# Mutating an antibody Fv against a Ferroplasma coil-containing protein

The target is a coil-containing protein from Ferroplasma sp. Type II: MSVDKLEDLRKQVKEQSHELKNIDFALHGTVWKHYMKCGNVKCKCHASPPKLHGPYYDWSRKVKGKTVNIRLCEEQAKIVEEWIQNMKRLENVLSEIESISIRAAELIRK

The starting Fv, numbered sequentially along each chain: VH: EVQLLESGGGLVQPGGSLRLSCAASGFTLSSSGTSWVRQAPGKGLEWVSAISSSGRSTYYADSVKGRFTISRDNSKNTLYLQMNSLRAEDTAVYYCAKEGETHTGLGFWGQGTLVTVSS VL: DIQMTQSPSSLSASVGDRVTITCRASQSFSYNLNWYQQKPGKAPKLLIYAADILESGVPSRFSGSGSGTDFTLTISSLQPEDFATYYCQQESFTSITFGQGTKVEIK

Structure prediction before any mutation:
């Protein structure tokens, strides 16, 4: 009786697992866009009104609890952002597999 | 005088579509990035979408990805937001806003246009 | 994603009071924080950009400070026109995030 429903859930897990082969490079972190003053106090970026330098792009992530920060050009920032989105897709696939598995676990308890 | 003026808001049913416009006068929209920011009645500000100064990059909040499309017509100095598959939670005043040319702050805002999504 | 948390959510103050509003970011990136003022029925107005730079035409009683994850907007002597809601805001490469707002009311 539950065998048909359990097998249907197994097919759903296999469909989700199939999505994994379409995911490319995957990264954690955040890409930032910002403007800043430079260290030269005579530069126009310290004027009133200030003329800030930028835009600058930085990729930050946590490695063992510490923030690692890497300066990127705009083109590299677009690439890294795409790979960050791939990690979100990966995490979503894993979350869906777990959701289906919870439903299967409830079936075997009945 | 520098001015941003939104239009195109109104009442629409869930699942419907609406196109917002933001006409700029007194400056060139493409000189920096521009954004749509919305505010549901009695709630705070929520960023919706942005387009880069060049127009080649567009960005969307997760809540609207796949449903909304930002675009700009430089010959008309006008920003657009095409909103499809509208939901009740899209009900808000929609503002257009322009970044400063050398900072990320949104220095110029329109007065907003109300979008109501209700059956 | 970046989360921006303002404190307090609301406050009551008298004209002449010193008012302090804080904004905490879930991730550290110290240069990209902006402050806005919004009065009922009006569009937001940029007050401060890059954490501590006053926008043109903003009174000098407003100031910003902070870095990393913790930022502060200060009004040194509150005026009647300062009763409003204040928002902090930060930008990543692909998104903009606002704090939930702080309402400043007459005591």
């Amino acid at each position: 009786m539950s065998v048909d429903k359990l097998e249907d859930l197994r097919k759903q897990v296999k469909e989700q697992s199939h999505e994994l082969k379409n995911i490319d490079f995957a990264l954690h972190g955040t890409v930032w866009k910002h403007y800043m003053k430079c260290g030269n106090v005579k530069c126009k970026c310290h004027a009133s009104p200030p003329k800030l330098h930028g835009p600058y792009y930085d990729w930050s992530r946590k490695v063992k609890g510490k923030t690692v920060n890497i300066r990127l050009c705009e083109e590299q920032a677009k690439i890294v952002e795409e790979w960050i989105q791939n990690m979100k897709r990966l995490e979503n696939v894993l979350s869906e597999i777990e959701s289906i598995s919870i439903r299967a676990a409830e079936l075997i308890r009945k | 005088e520098v001015q941003l003026l939104e239009s195109g808001g109104g009442l629409v049913q869930p699942g419907g579509s609406l196109r917002l416009s933001c006409a700029a006068s007194g400056f060139t929209l493409s000189s920096s990035g521009t954004s749509w920011v919305r505010q549901a009645p009695g709630k705070g500000l929520e960023w919706v979408s942005a387009i880069s100064s060049s127009g080649r990059s567009t960005y969307y909040a997760d809540s609207v990805k796949g449903r909304f499309t930002i675009s700009r017509d430089n010959s008309k100095n006008t920003l657009y937001l095409q909103m499809n598959s509208l939901r009740a939670e899209d009900t808000a005043v929609y503002y257009c806003a322009k970044e400063g040319e050398t900072h990320t702050g949104l220095g110029f805002w329109g007065q907003g246009t109300l979008v109501t999504v209700s059956s | 994603d970046i989360q921006m948390t303002q404190s307090p959510s609301s406050l009551s103050a008298s004209v002449g009071d010193r008012v302090t509003i804080t904004c905490r970011a879930s991730q550290s990136f110290s240069y990209n924080l902006n402050w806005y003022q919004q009065k009922p029925g009006k569009a937001p107005k940029l007050l401060i950009y890059a954490a501590d730079i006053l926008e043109s035409g903003v009174p000098s009683r407003f100031s910003g400070s902070g870095s990393g994850t913790d930022f502060t907007l200060t009004i040194s002597s509150l005026q009647p026109e300062d009763f409003a809601t204040y928002y902090c805001q930060q930008e990543s490469f692909t998104s903009i995030t606002f704090g939930q707002g702080t309402k400043v009311e007459i005591k």

All structures here are computed, and each mutation's effect is inferred from those predictions rather than measured.

## CDR-L1 and CDR-L2

The first candidate is VL Y31W, in CDR-L1. The starting Fv has no reliable pose, so the tyrosine has no assignable partners. Modeling suggests that affinity is about unchanged. The larger ring does not settle the pose, and the start remains the parent sequence, the best design so far and the basis for the next candidate.

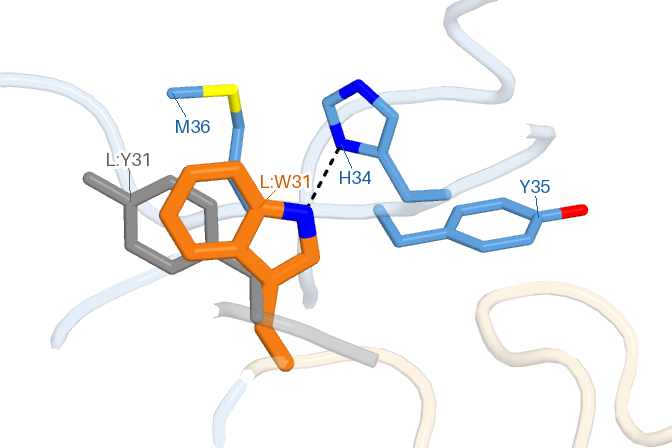
VL Y31W near target H34, Y35 and M36, with the old side chain gray, the new one orange and target residues blue. In every panel, a dashed line is a polar contact in that particular model; the text counts only contacts that most of the models share.

VL Q27S + A50I shortens a polar CDR-L1 side chain and enlarges a CDR-L2 alanine, neither with known contacts. Versus the parent sequence, it is predicted to bind worse. With the pose still uncertain, there is no structural explanation, and both mutations are dropped.

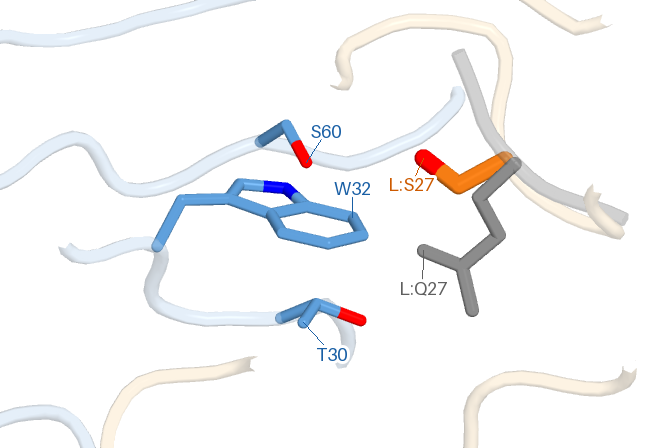
VL Q27S near target T30, W32 and S60.

## CDR-L3 and the surrounding interface

VH T102N + VL S92T + VL S95E alters CDR-H3 and CDR-L3, again without contacts to go on. Predicted binding comes out far stronger, and this becomes the parent sequence. A pose emerges: VH N102 rests on target Y35, VL T92 lies against target T30 and W32, and VL E95 has no consistent partner. The threonine's added methyl may suit the tryptophan surface, but no mutation can be credited alone.

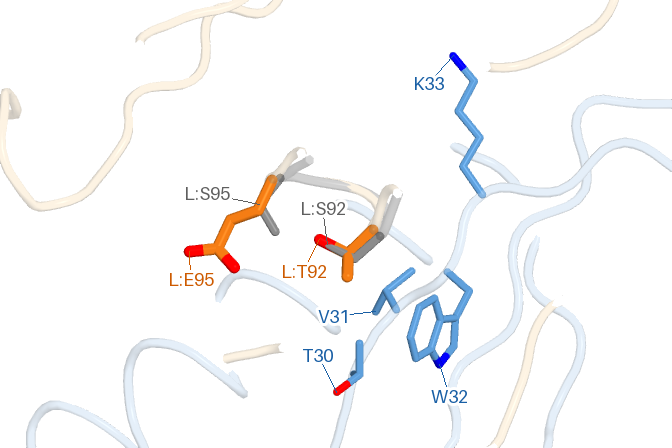
VL S92T + S95E with target T30, V31, W32 and K33.

Next is VL Q27P + Y31F + Y49R. Q27 hydrogen-bonds to target T30 and leans on W32, Y31 contacts target M36, and framework Y49 grazes target P50 and L52. Modeling suggests a large loss of affinity, so the parent sequence stands. The pose becomes unreliable again. Proline cannot reproduce the glutamine's hydrogen bond, and arginine brings charge to a nonpolar patch; either could contribute.

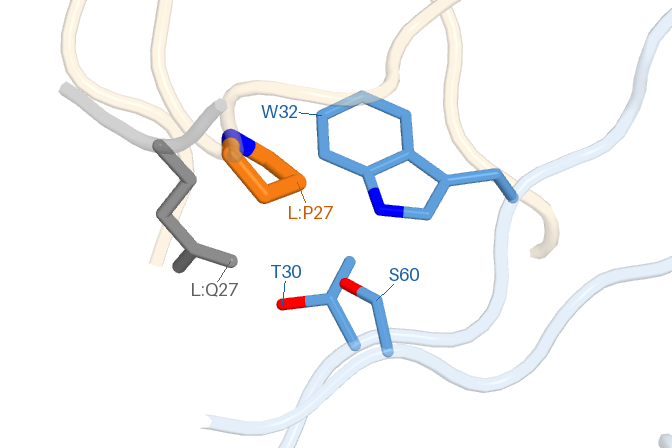
VL Q27P, laid onto the earlier design's pose, with target T30, W32 and S60.

VL Y49D changes only that tyrosine beside target P50 and L52. Versus the parent sequence, it is predicted to bind worse and is discarded. The aspartate makes no lasting contact. VH N102 leaves target Y35 for backbone hydrogen bonds to P50 and L52, while VL F29 loses target D58 and N69. Though lightly engaged, the tyrosine may help position the Fv in a way a charged residue cannot.

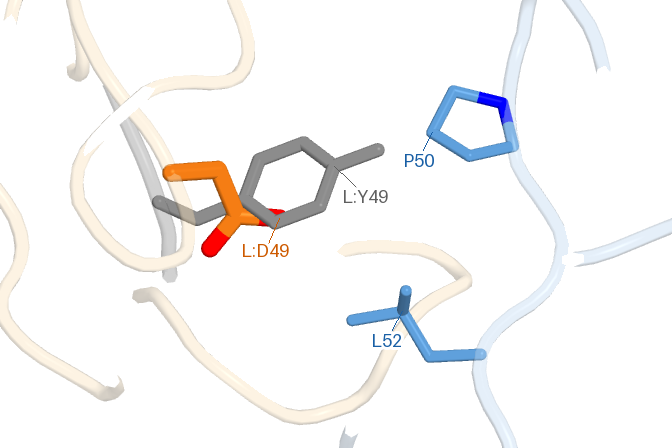
VL Y49D with target P50 and L52.

VL F93N replaces a CDR-L3 residue that pairs its backbone with target V31 and lays its ring against V31, Y57, A77, K78 and E81. Predicted binding comes out weaker, and the parent sequence is kept. The pose shifts: N93 hydrogen-bonds to target T30 and N69, and CDR-H2 reaches target E81. Meanwhile VL D1 loses its salt bridge to target K88, VL I2 leaves W32, and VL Q27 loses its bond to T30. A small amide probably cannot hold the largely nonpolar site between strand and helix.

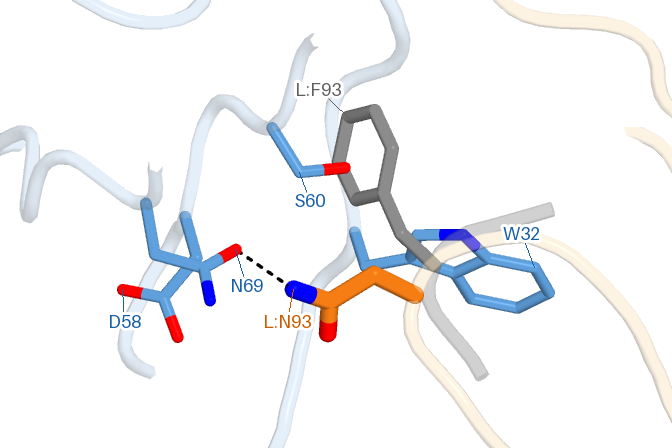
VL F93N, with the old binder laid onto the new pose, near target W32, D58, S60 and N69.

VL E91S changes a CDR-L3 glutamate that only brushes target W32 and K33. Modeling suggests a gain in affinity, and it joins the parent sequence. The serine brushes the same residues, so contacts do not explain the gain. Possibly it relieves the cost of partly burying a carboxylate that had no salt bridge to the target.

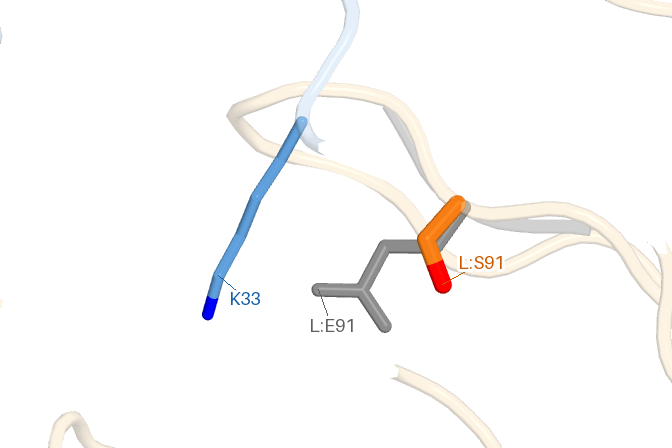
VL E91S beside target K33.

In VL F29S + N32K + F93S, F29 starts against target W32, H34, D58 and N69. N32 touches target H34 and hydrogen-bonds to the Y35 backbone, and F93 occupies its site by target V31. Versus the parent sequence, this candidate is predicted to bind far worse and is dropped. No dependable pose remains. Removing both aromatic rings is a plausible cause, though the lysine may also matter.

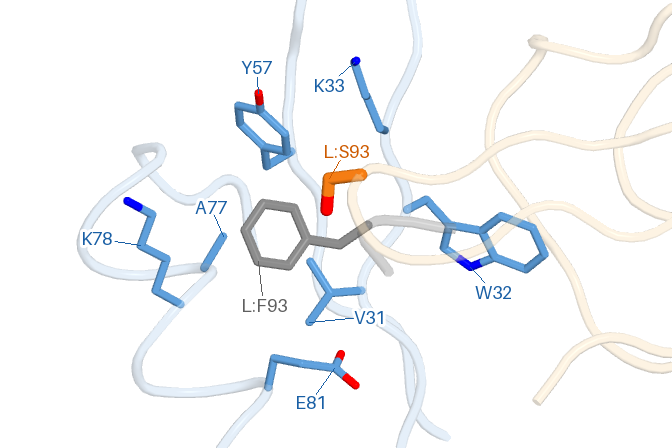
VL F93S, laid onto the earlier design's pose, with target V31, W32, K33, Y57, A77, K78 and E81.

VL F93L + T94S changes the same phenylalanine and its neighbor, which hydrogen-bonds to target E81. Predicted binding comes out stronger, and both mutations enter the parent sequence. L93 keeps the backbone pairing and the contacts with target V31, Y57, A77 and E81, giving up E74 and K78. S94 retains the E81 hydrogen bond, while VL N32 slips off target H34. Position 93 apparently needs a hydrophobic side chain but not a ring, although either mutation could supply the gain.

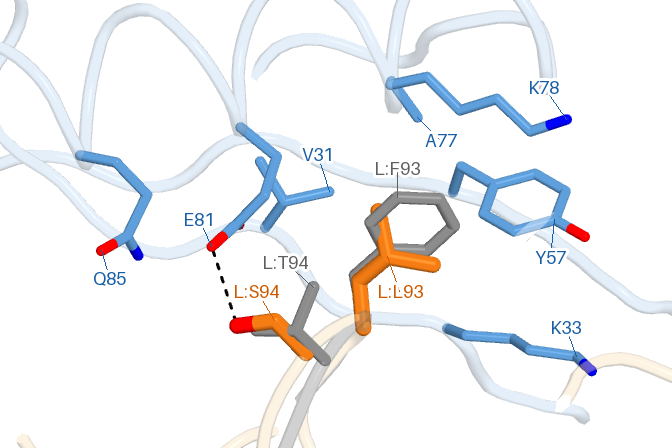
VL F93L + T94S with target V31, K33, Y57, A77, K78, E81 and Q85.

## CDR-H3 and CDR-H2

VH T104V swaps a hydroxyl for a methyl on a CDR-H3 residue lying against target Y35. Modeling suggests that affinity holds level, so the parent sequence stays. Valine keeps Y35 and also touches target K33. The similar shape seems sufficient, with the hydroxyl contributing little.

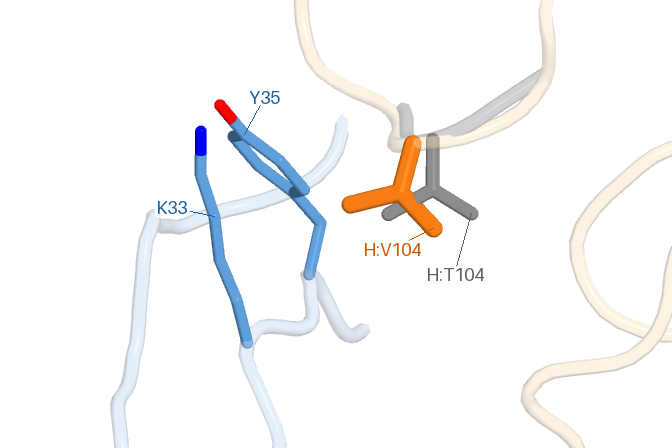
VH T104V with target K33 and Y35.

VH S53G trims a CDR-H2 serine that has no persistent target contact. Versus the parent sequence, it is predicted to bind about equally well and is not adopted. Glycine makes no contact either, consistent with a position outside the interface.

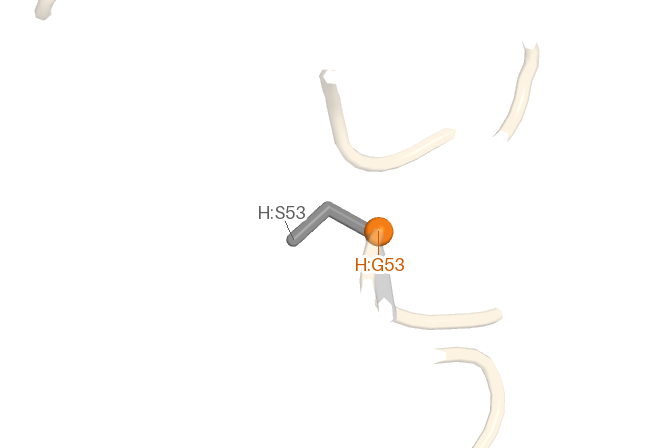
VH S53G, with no target residue close enough to draw.

In VH N102F + VH H103V + VL S28I, N102 starts on target Y35, H103 skims the same ring, and S28 skims target W32. Predicted binding comes out weaker, and none is kept. F102 stays on Y35, V103 grazes Y35 and L52, and I28 has no stable partner. VL Y31 and I53 pick up target M36 and K37 respectively, while VL F29 loses N69. The added hydrophobic surface may find too little to bury against, but the cause is unclear.

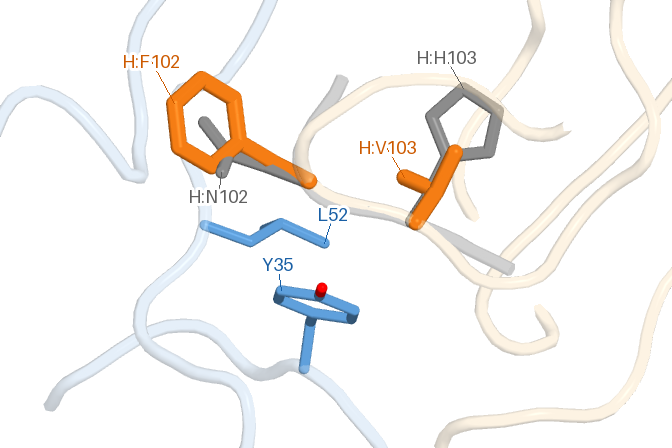
VH N102F + H103V with target Y35 and L52.

## Around target W32 and the interface rim

VL N32L + T92R changes an asparagine now only brushing target W32 and K33, and the threonine lying on target T30 and W32. Modeling suggests a large drop in affinity, and the pair is discarded. Yet L32 contacts target W32 and H34, and R92 keeps the threonine's partners while adding a salt bridge to target E81. These contacts do not explain the loss; crowding near W32 is one possibility.

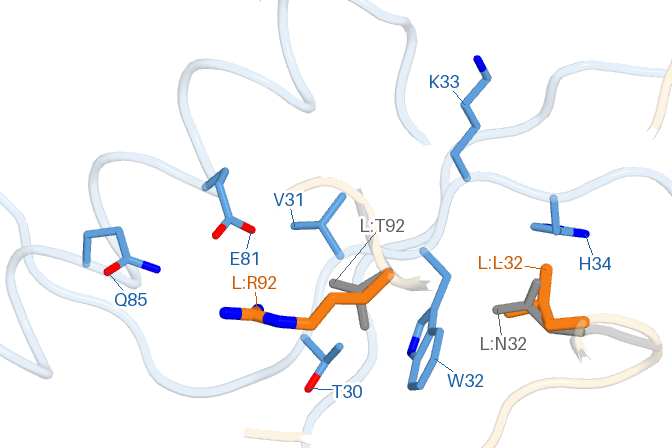
VL N32L + T92R with target T30, V31, W32, K33, H34, E81 and Q85.

VH S53G + G107A changes residues in CDR-H2 and CDR-H3 that make no regular target contact. Versus the parent sequence, predicted binding is about the same, and neither is retained. Both positions stay unengaged, which probably explains their tolerance.

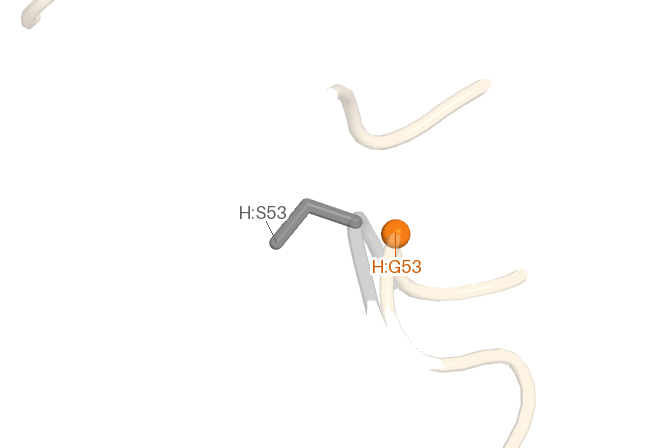
VH S53G, with no target residue within drawing range.

VH S57D + VL F29Q + VL Y49D alters a serine grazing target K78, the phenylalanine on target W32, H34, D58 and N69, and the tyrosine by target P50 and L52. Predicted binding comes out weaker, leaving the parent sequence in place. D57 forms a salt bridge with K78 but sits near the like charge of target E74. Q29 keeps only W32, and D49 again has no steady partner. Y49D was unfavorable alone, so the other mutations' shares are uncertain.

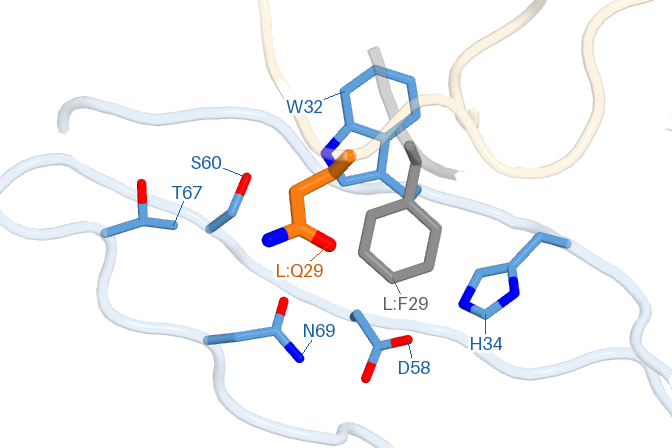
VL F29Q with target W32, H34, D58, S60, T67 and N69.

VH S53G + T104V combines mutations at the unengaged serine and the threonine on target Y35. Modeling suggests essentially unchanged affinity, as with each alone, and they are not carried forward. V104 again touches target K33 and Y35. VH R56 gains a salt bridge to target E75 and a backbone hydrogen bond with K78, perhaps too exposed to add much.

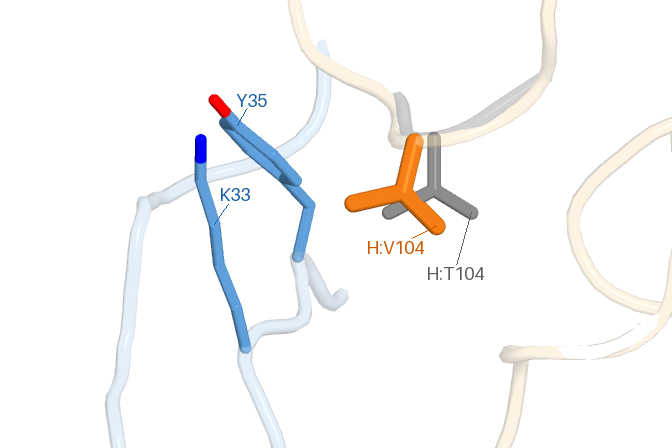
VH T104V beside target K33 and Y35.

VL Q90E puts a charge on a CDR-L3 residue resting against target W32. Versus the parent sequence, it is predicted to bind about as well and is not taken up. The similarly shaped glutamate stays on W32, suggesting that shape matters more than charge here. VH E101 gains a salt bridge to target K51 and VL N32 regains H34, without evident benefit.

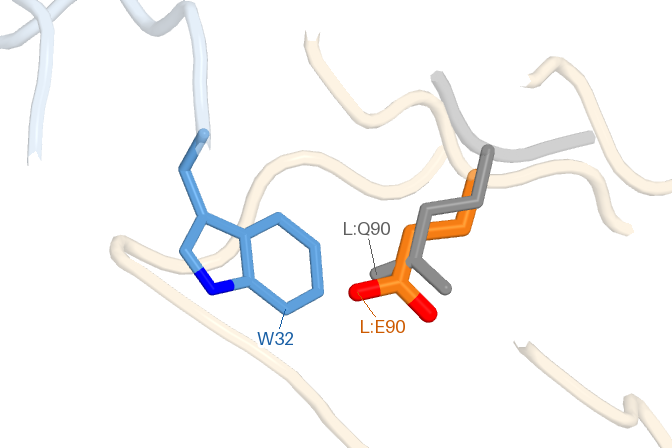
VL Q90E with target W32.

## What the target asks of a binder

The best design carries VH T102N and VL E91S + S92T + F93L + T94S + S95E. It is predicted to bind far better than the start, with moderate confidence in the modeled interface.

Its sequence is: VH: EVQLLESGGGLVQPGGSLRLSCAASGFTLSSSGTSWVRQAPGKGLEWVSAISSSGRSTYYADSVKGRFTISRDNSKNTLYLQMNSLRAEDTAVYYCAKEGENHTGLGFWGQGTLVTVSS VL: DIQMTQSPSSLSASVGDRVTITCRASQSFSYNLNWYQQKPGKAPKLLIYAADILESGVPSRFSGSGSGTDFTLTISSLQPEDFATYYCQQSTLSEITFGQGTKVEIK

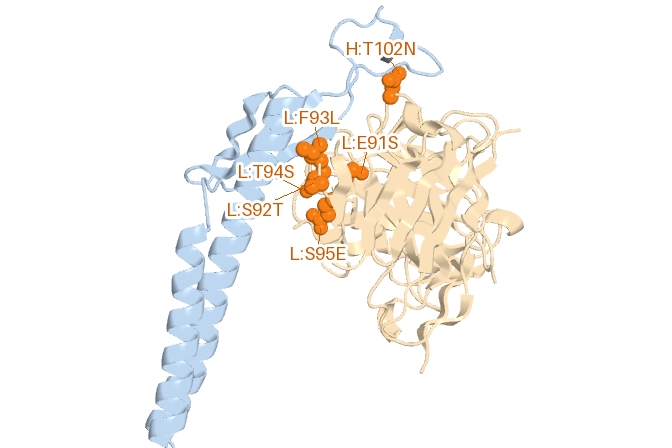
The final complex, with the target pale blue, the binder pale orange and side chains that differ from the start as orange spheres.

The predictions favor an interface carried mainly by VL. Target W32 is surrounded by VL I2, Q27, F29, Q90 and T92, with Q27 also hydrogen-bonding to target T30. A broad ring at VL 29 and a compact residue at VL 92 appear suitable, though both were changed only alongside other positions.

At VL 93, the models favor a hydrophobic side chain against target V31, Y57 and A77, with its backbone paired to V31. They prefer serine to glutamate at VL 91, and retain a small hydroxyl at VL 94 for target E81. At the rim, VL D1 pairs with target K88, VL I53 covers target P50 and L52, and VH N102 and T104 meet target Y35, where valine at 104 does about as well.

The predictions argue against small polar residues at VL 93, aspartate at VL 49 and, less certainly, proline at VL 27 or the pairing of VL L32 with R92. Added salt bridges accompany no predicted gain in any of these candidates, so preserving the nonpolar fit looks like the better priority.